# Reading a nanobody interface on a Clostridium perfringens FHA domain

The surface this nanobody covers is made mostly of loops, with a few strand residues alongside. The loops offer asparagines, glycines and a phenylalanine, while the strands contribute a lysine, an arginine and a glutamate. The patch belongs to an FHA domain-containing protein from Clostridium perfringens, and the sequence here may be just one domain of it. All the structures and binding effects below come from computation and have not been measured.

Target sequence: MSREVRICELCGTVNEPNNSECCNINCGEDLAFVSITVIEDEEVPGNQEENNIKEDSLSNINCASNIDNQHLTENFIRKRTMVLASKSIRNKVDGKSIEIPFEGCILGRDGDVEVEYFQQFPFISNSHASFEYNCDELMIKDEGSTNGTKVNGEKLIPGKALAINEGDAIRLANIEFIVE

Starting nanobody (VHH): QVQLQESGGGLVQAGGSLRLSCAASGGTLSLDAVAWFRQAPGKAREFAAGINWEEGVIDYEDSVKGRFTISRDNAKNTMYLQMNSLKPEDTAVYYCAADTWIPAEQLRNEEFYDYWGKGTQVTVSS

Folding the sequences together gives this model.
Amino acid sequence: MSREVRICELCGTVNEPNNSECCNINCGEDLAFVSITVIEDEEVPGNQEENNIKEDSLSNINCASNIDNQHLTENFIRKRTMVLASKSIRNKVDGKSIEIPFEGCILGRDGDVEVEYFQQFPFISNSHASFEYNCDELMIKDEGSTNGTKVNGEKLIPGKALAINEGDAIRLANIEFIVE
Amino acid sequence: QVQLQESGGGLVQAGGSLRLSCAASGGTLSLDAVAWFRQAPGKAREFAAGINWEEGVIDYEDSVKGRFTISRDNAKNTMYLQMNSLKPEDTAVYYCAADTWIPAEQLRNEEFYDYWGKGTQVTVSS
């Protein structure tokens, strides 16, 4: 299936067609002159523009316009230096803090981050829950865990993403974390 | 935050009956999993009875099966444990425990319960 979007020309983030500014908190580029693009399926090209935007945005700015690109580049750099830190979750019992990388991660006994820490928890699945940033929202999704995932006491439907905010309680099986 | 308060404990002769109550207050969360755990003097706390409404599971420890009945009054946010044909071996502190949801396989696992009462003493004399 296809849907209409606006793809930020600076960072490559896929935006809803009604956005006036890029929803990527690291970007905020004006979308007023970005044409509607039709993309396939439900996939969002988060990293499809990596070559154009992410790592090269400070050193290799894609110029669609002339001298004005210098001013856009400086504004983009200023916005990037004002970007808030990545979000973390903290285990209330042992105080362990787990930073959620901007590229997202899977947490579990065989996940992407803090694997040795999670291996002490026998009821947490190997791939228990995934975290992903969508614009400036942190999303959590249960990856088909054996013992479930909860947000603020509410059990997640496996495979369905839910936005979470600072102060929310996340429970992987019997282990609770607070979003910071 | 949710708080649980047990009541109905006390002294009873062997063969007698008691009904324990566990009232929930202080929160808006639906407590779908509820259980009674008990701790006899000098012993580890053990599961006695539990229920998970969403999955439709009711479970009893073998030693209380047929004598204890767990039930719930949703209108009053109260869980009950009806204990009949009591034996001296049933002497223990009884704890109410609850959680918003627990998989059926973990209903007996006290590590899955976030909310606990302070306990109520049950003493069965011979």

Residues are numbered sequentially along each chain, not by an antibody numbering scheme. The starting binder meets the target through its third hypervariable loop, CDR3. Its D99 and D114 face positive charges, T100 and E111 make hydrogen bonds, and W101, P103, Q106 and F112 rest against the target's loops. Each design is made from, and compared with, the best one so far, called the reference. Every change is in the binder.

Design 1. Changing E to N at position 111 is computed to be unfavorable. The binder's E111 forms a hydrogen bond with the target's N174, whereas the new asparagine only grazes that residue. Asparagine can hydrogen bond too, but its amide probably sits at the wrong distance or angle here. The starting design remains the reference.

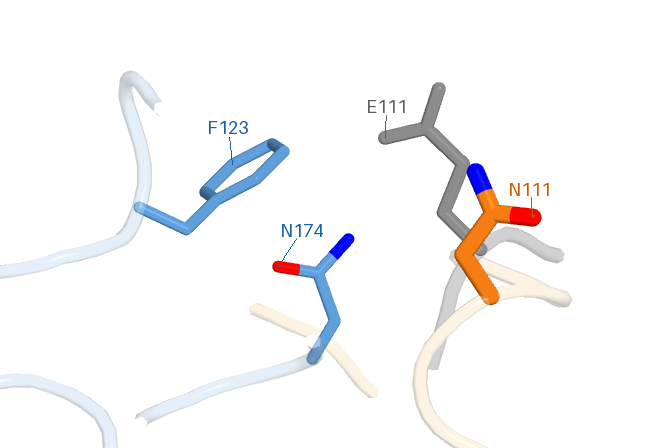
E to N at binder position 111 near target F123 and N174, with the old side chain in gray, the new one in orange and target residues in blue. Dashes in these pictures mark polar contacts in a single prediction; the text follows the consensus of the predictions, so the two can differ.

Design 2. With D to P at position 99 and F to G at position 112, the binder scores far below the reference. D99 normally forms salt bridges with target K150 and R171. F112 nestles against target F123, N147, A173 and N174, and its backbone hydrogen bonds to R171. The model cannot place the variant reliably. Losing the charge, losing the ring or altering the loop's flexibility could each be responsible, and neither change is kept.

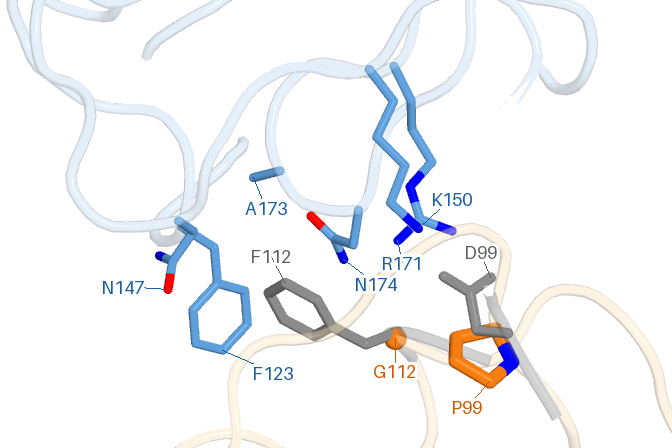
D to P at 99 and F to G at 112, laid onto the earlier design's pose, with target F123, N147, K150, R171, A173 and N174.

Design 3. Q to V at position 106 underperforms in silico. Valine still lies against the target's F123, as glutamine does, but elsewhere the binder's T100 loses its hydrogen bond to target K150. A short, branched side chain may shift how CDR3 sits, so Q106 stays.

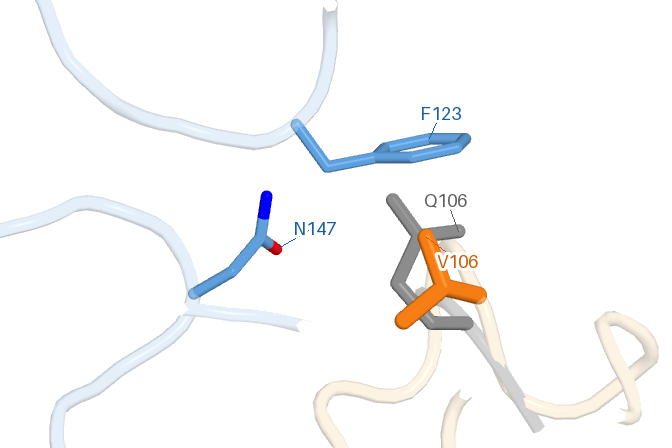
Q to V at binder position 106, with target F123 and N147.

Design 4. After a change of D to N at position 99, the nanobody is less likely to bind, by the model. The salt bridges to target K150 and R171 give way to a hydrogen bond with K150 alone, and the backbone of binder F112 loses its bond to R171. Asparagine is nearly the same shape as aspartate but neutral, which suggests that the negative charge itself matters. The aspartate is retained.

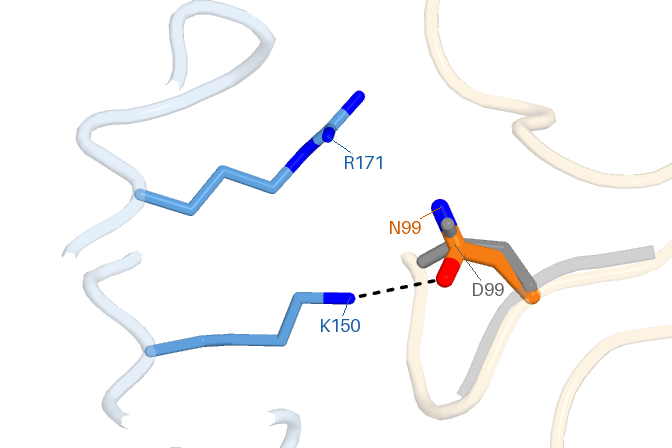
D to N at binder position 99, with target K150 and R171.

Design 5. Pairing P to L at position 103 with F to Y at position 112 is computed to be strongly unfavorable. In the reference, P103 leans on target N147, and F112 fills the space beside F123, N147, A173 and N174. The variant has no dependable predicted pose. Both replacements add bulk near N147, so crowding is plausible, but their effects cannot be separated. Both are dropped.

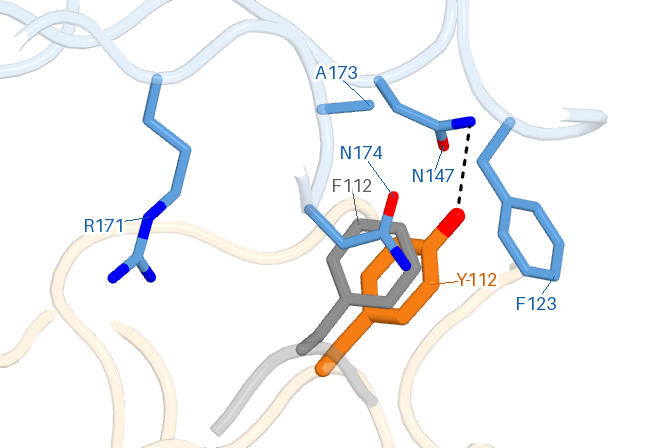
The F to Y change at binder position 112, with target F123, N147, R171, A173 and N174.

Design 6. W to D at position 101 underperforms by a wide margin in silico. The tryptophan spreads across target N147, K150 and K155, with a backbone hydrogen bond to K150. An acid might seem a natural partner for lysines, yet with aspartate the model finds no convincing way to dock the binder. Lysine also has a long hydrocarbon stem, and a broad ring probably suits that surface better. W101 stays.

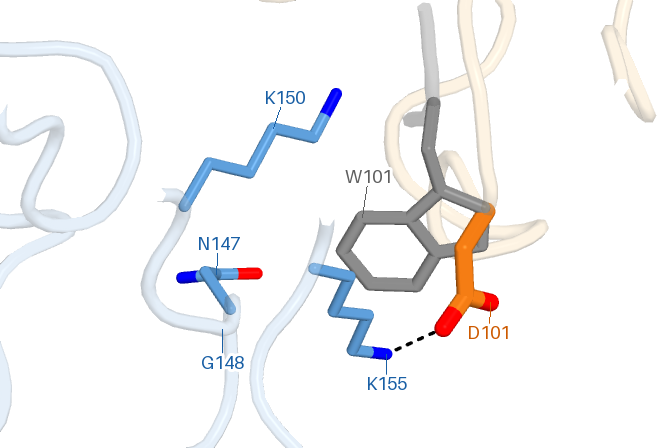
W to D at binder position 101, with target N147, G148, K150 and K155.

Design 7. The binder carrying F to M at position 112 scores far below the reference. Phenylalanine's fit against target F123, N147, A173 and N174 is replaced by an uncertain pose for the whole binder. Methionine is also hydrophobic, but it is flexible and has no flat face. Because this change comes alone, it suggests that the site needs phenylalanine's shape as well as its nonpolar character, and F112 is kept.

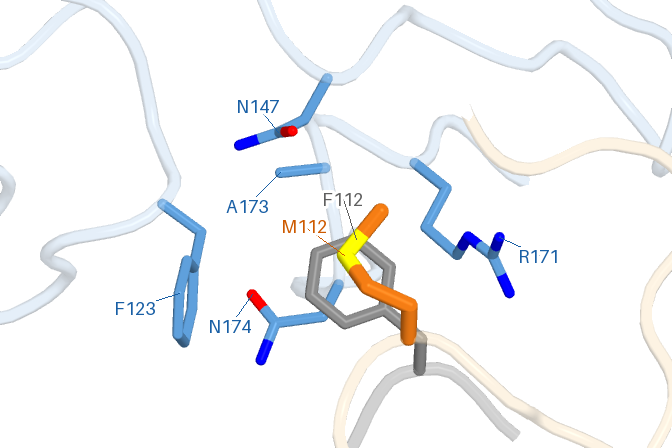
F to M at binder position 112, with target F123, N147, R171, A173 and N174.

Design 8. T to S at position 100, together with W to E at position 101, makes the nanobody much less likely to bind, by the model. The reference's T100 sits against target G153 and hydrogen bonds to its backbone and to K150, while W101 covers the neighboring lysines. No reliable pose emerges for the variant. Trading the ring for an acid could be enough, as in design 6, so little can be said about the serine. Neither change carries forward.

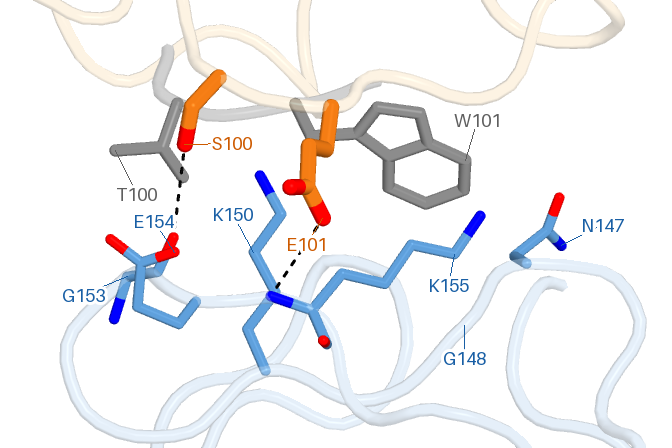
T to S at 100 and W to E at 101, with target N147, G148, K150, G153, E154 and K155.

Design 9. Changing E to T at position 111 is computed to be favorable. Threonine keeps the hydrogen bond to target N174, so the contacts alone do not explain the gain. One possibility is that a compact, less flexible side chain makes the bond at lower cost, with a geometry that asparagine misses in design 1. This becomes the reference.

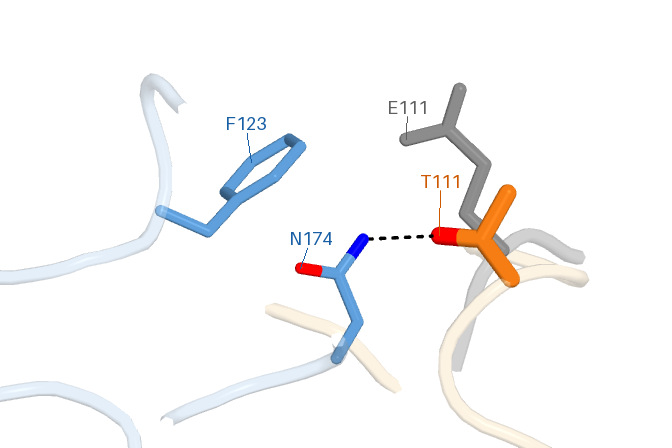
E to T at binder position 111, with target F123 and N174.

Design 10. A design with T to Y at position 100 and W to Y at position 101 scores far below the new reference. T100's hydrogen bonds to target K150 and the G153 backbone, and W101's contact with N147 and K155, give way to a pose the model cannot settle. Tyrosine may be too large at 100, an inadequate substitute for tryptophan at 101, or both. The pair is discarded.

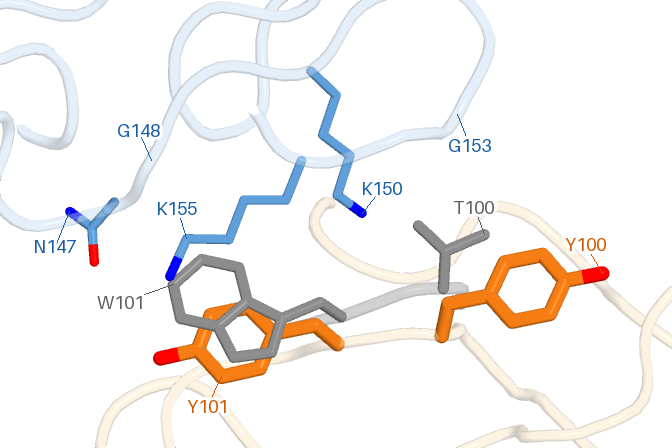
T to Y at 100 and W to Y at 101, with target N147, G148, K150, G153 and K155.

Design 11. T to W at position 111 underperforms badly in silico. The hydrogen bond to target N174 disappears, and the large ring merely brushes N174 and R171. Across the variants here, glutamate and threonine make that bond and fare better than asparagine and tryptophan, which do not. A well-placed polar group seems to count for more than size, and T111 stays.

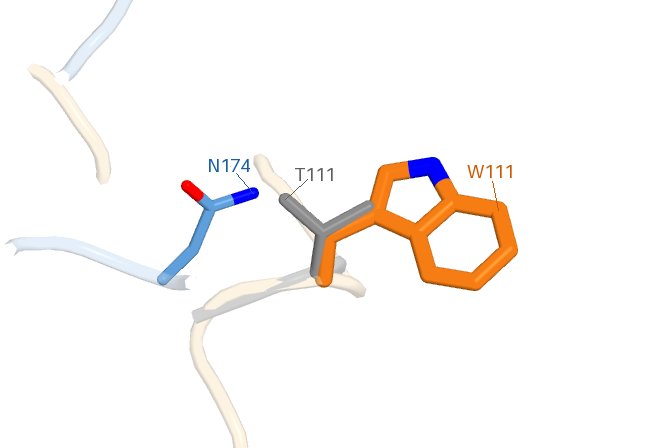
T to W at binder position 111, with target N174.

Design 12. With D to E at position 114, the nanobody is more likely to bind, by the model. Both acids form a salt bridge with target R171, and both sit near the like charge of target E176. The contacts therefore leave the gain unexplained, although glutamate's extra methylene may allow a better compromise between attraction and repulsion. The reference now carries T111 and E114.

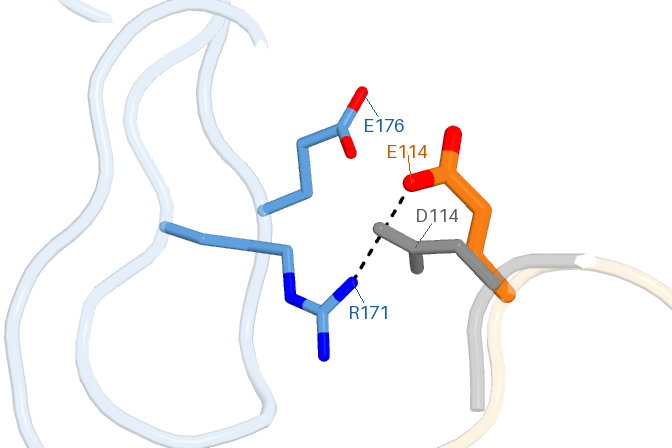
D to E at binder position 114, with target R171 and E176.

Design 13. P to F at position 103 is computed to be strongly unfavorable. Proline touches target N147, and phenylalanine extends that contact to T146. However, a hydrogen bond that the reference makes from binder Q106 to N147 is lost. The large ring may push the loop out of position, so touching more of the target need not help. The change is set aside.

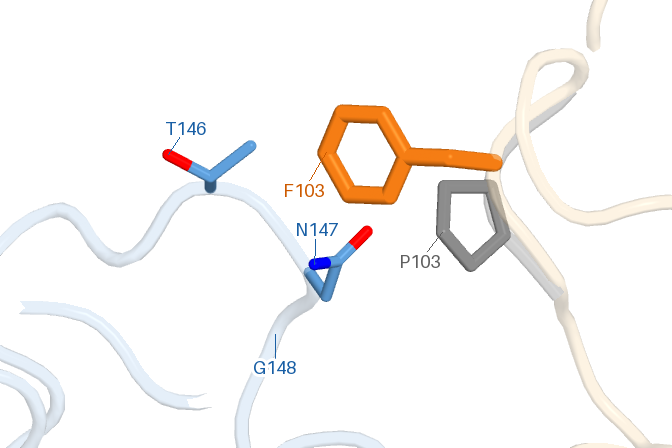
P to F at binder position 103, with target T146, N147 and G148.

Design 14. L to V at position 29, in CDR1, scores about level with the reference. Leucine only skims target N152, G153 and E154, and the shorter valine makes no consistent contact. The binder's W101 also stops pressing against target K150, with little apparent cost. Position 29 seems peripheral in this pose, and the reference keeps its leucine.

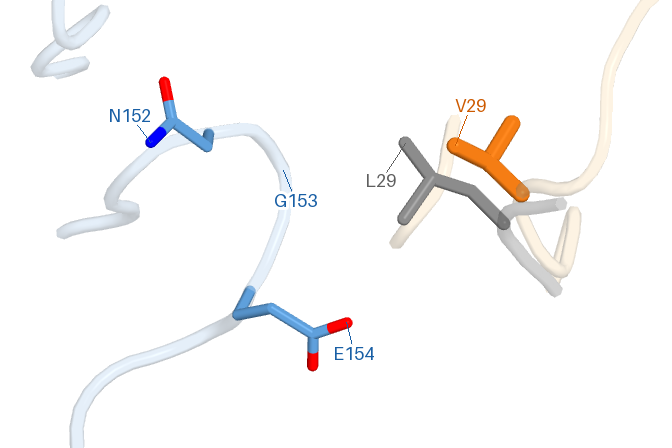
L to V at binder position 29, with target N152, G153 and E154.

Design 15. Combining E to D at position 55 with P to A at position 103 outperforms the reference in silico. Position 55, in CDR2, has no lasting target contact with either acid. Where proline rests on target N147, alanine only lightly meets T146 and N147. Elsewhere, binder L29 settles against target G153 and E154, while T100's hydrogen bond to K150, W101's side-chain contact with K150 and Q106's hydrogen bond to N147 are lost. The binder may be reseating slightly, but these contacts do not clearly explain the gain, and neither change can take the credit alone. Both enter the reference.

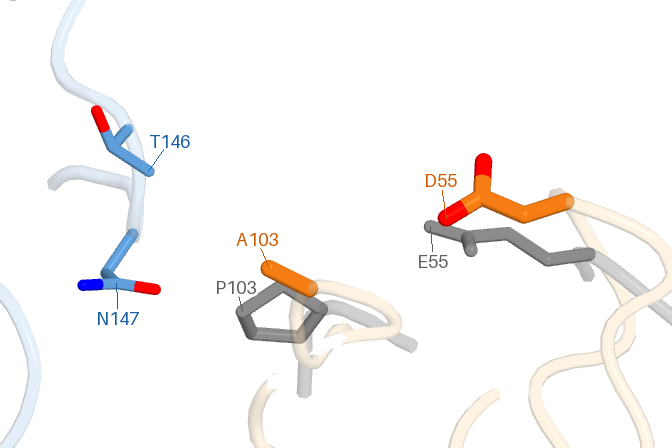
P to A at 103 and E to D at 55, with target T146 and N147.

Design 16. Changing V to T at position 57 is computed to be roughly neutral. Neither side chain at this CDR2 position engages the target consistently. The two are similar in shape, and swapping a methyl for a hydroxyl away from the interface appears to matter little. V57 is retained.

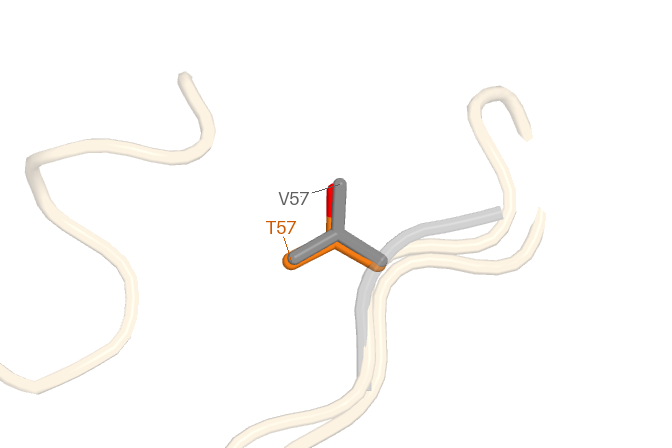
V to T at binder position 57, with no target residue close enough to be drawn.

Design 17. D to T at position 99, alongside F to Y at position 112, leaves the nanobody much less likely to bind, by the model. Threonine cannot reproduce the salt bridges to target K150 and R171, and tyrosine adds a hydroxyl to the ring that sits among F123, N147, A173 and N174. The predicted pose becomes unreliable. The result agrees with earlier losses at both positions, though tyrosine is never tested alone at 112. The reference is unchanged.

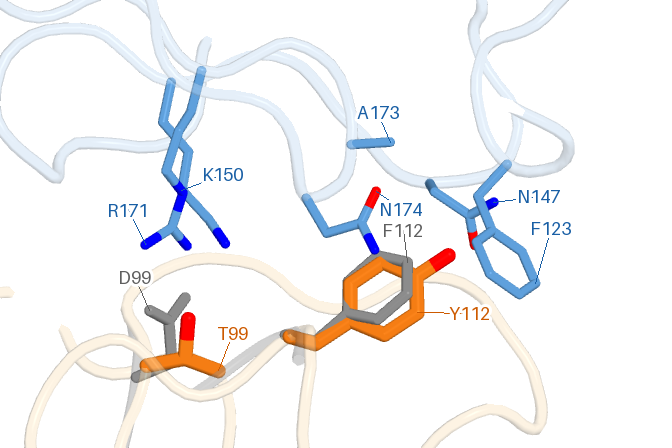
D to T at 99 and F to Y at 112, laid onto the earlier design's pose, with target F123, N147, K150, R171, A173 and N174.

Design 18. Q to F at position 106 scores below the reference. Phenylalanine keeps glutamine's contact with target F123 and adds one with N147, so the contacts give no obvious reason for the drop. Since valine also loses ground here, the position may prefer a flexible, polar side chain to a hydrophobic one. Q106 stays.

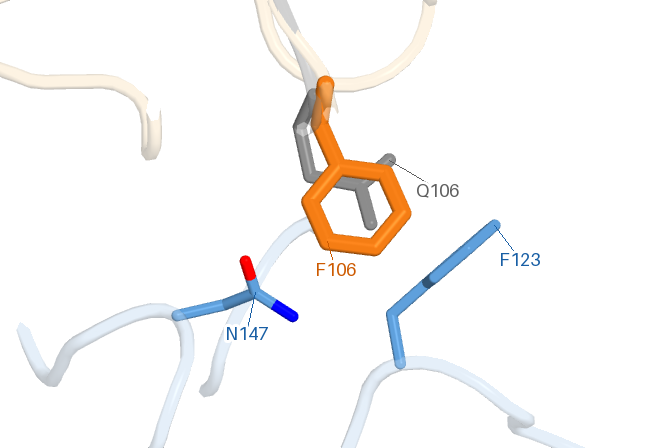
Q to F at binder position 106, with target F123 and N147.

The best overall is design 15, which has a confidently predicted interface and scores far above the start. It carries E to D at position 55, P to A at position 103, E to T at position 111 and D to E at position 114.

Final nanobody: QVQLQESGGGLVQAGGSLRLSCAASGGTLSLDAVAWFRQAPGKAREFAAGINWEDGVIDYEDSVKGRFTISRDNAKNTMYLQMNSLKPEDTAVYYCAADTWIAAEQLRNETFYEYWGKGTQVTVSS

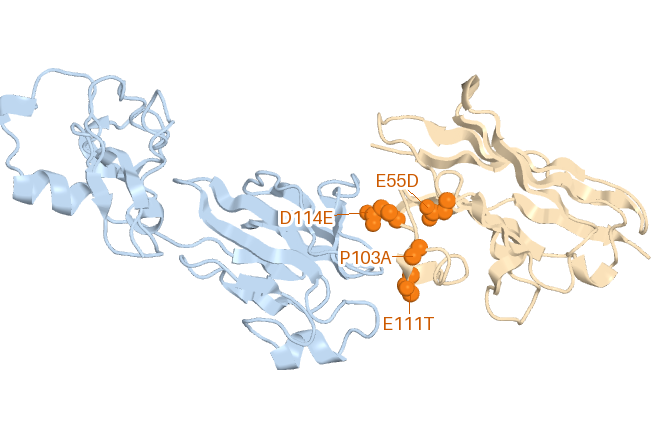
The whole final complex, with the target in pale blue, the binder in pale orange and the side chains that differ from the start as orange spheres.

For this target, the predictions favor a CDR3 that combines well-placed acids with fitted aromatic rings. They favor aspartate at binder position 99, between target K150 and R171, and glutamate at 114, also paired with R171. Tryptophan suits 101, against target N147 and K155, and phenylalanine suits 112, among F123, N147, A173 and N174.

Around that core, the predictions favor polar side chains: threonine at 111 to bond with target N174, and glutamine at 106 beside F123. Threonine at 100 bonds to the backbone of target G153, though it is never changed alone. Alanine at 103 does well in company with aspartate at 55, while positions 29 and 57 tolerate the conservative changes tried. The predictions argue against neutralizing 99, replacing the rings at 101 or 112, putting large rings at 103 or 111, and making 106 hydrophobic.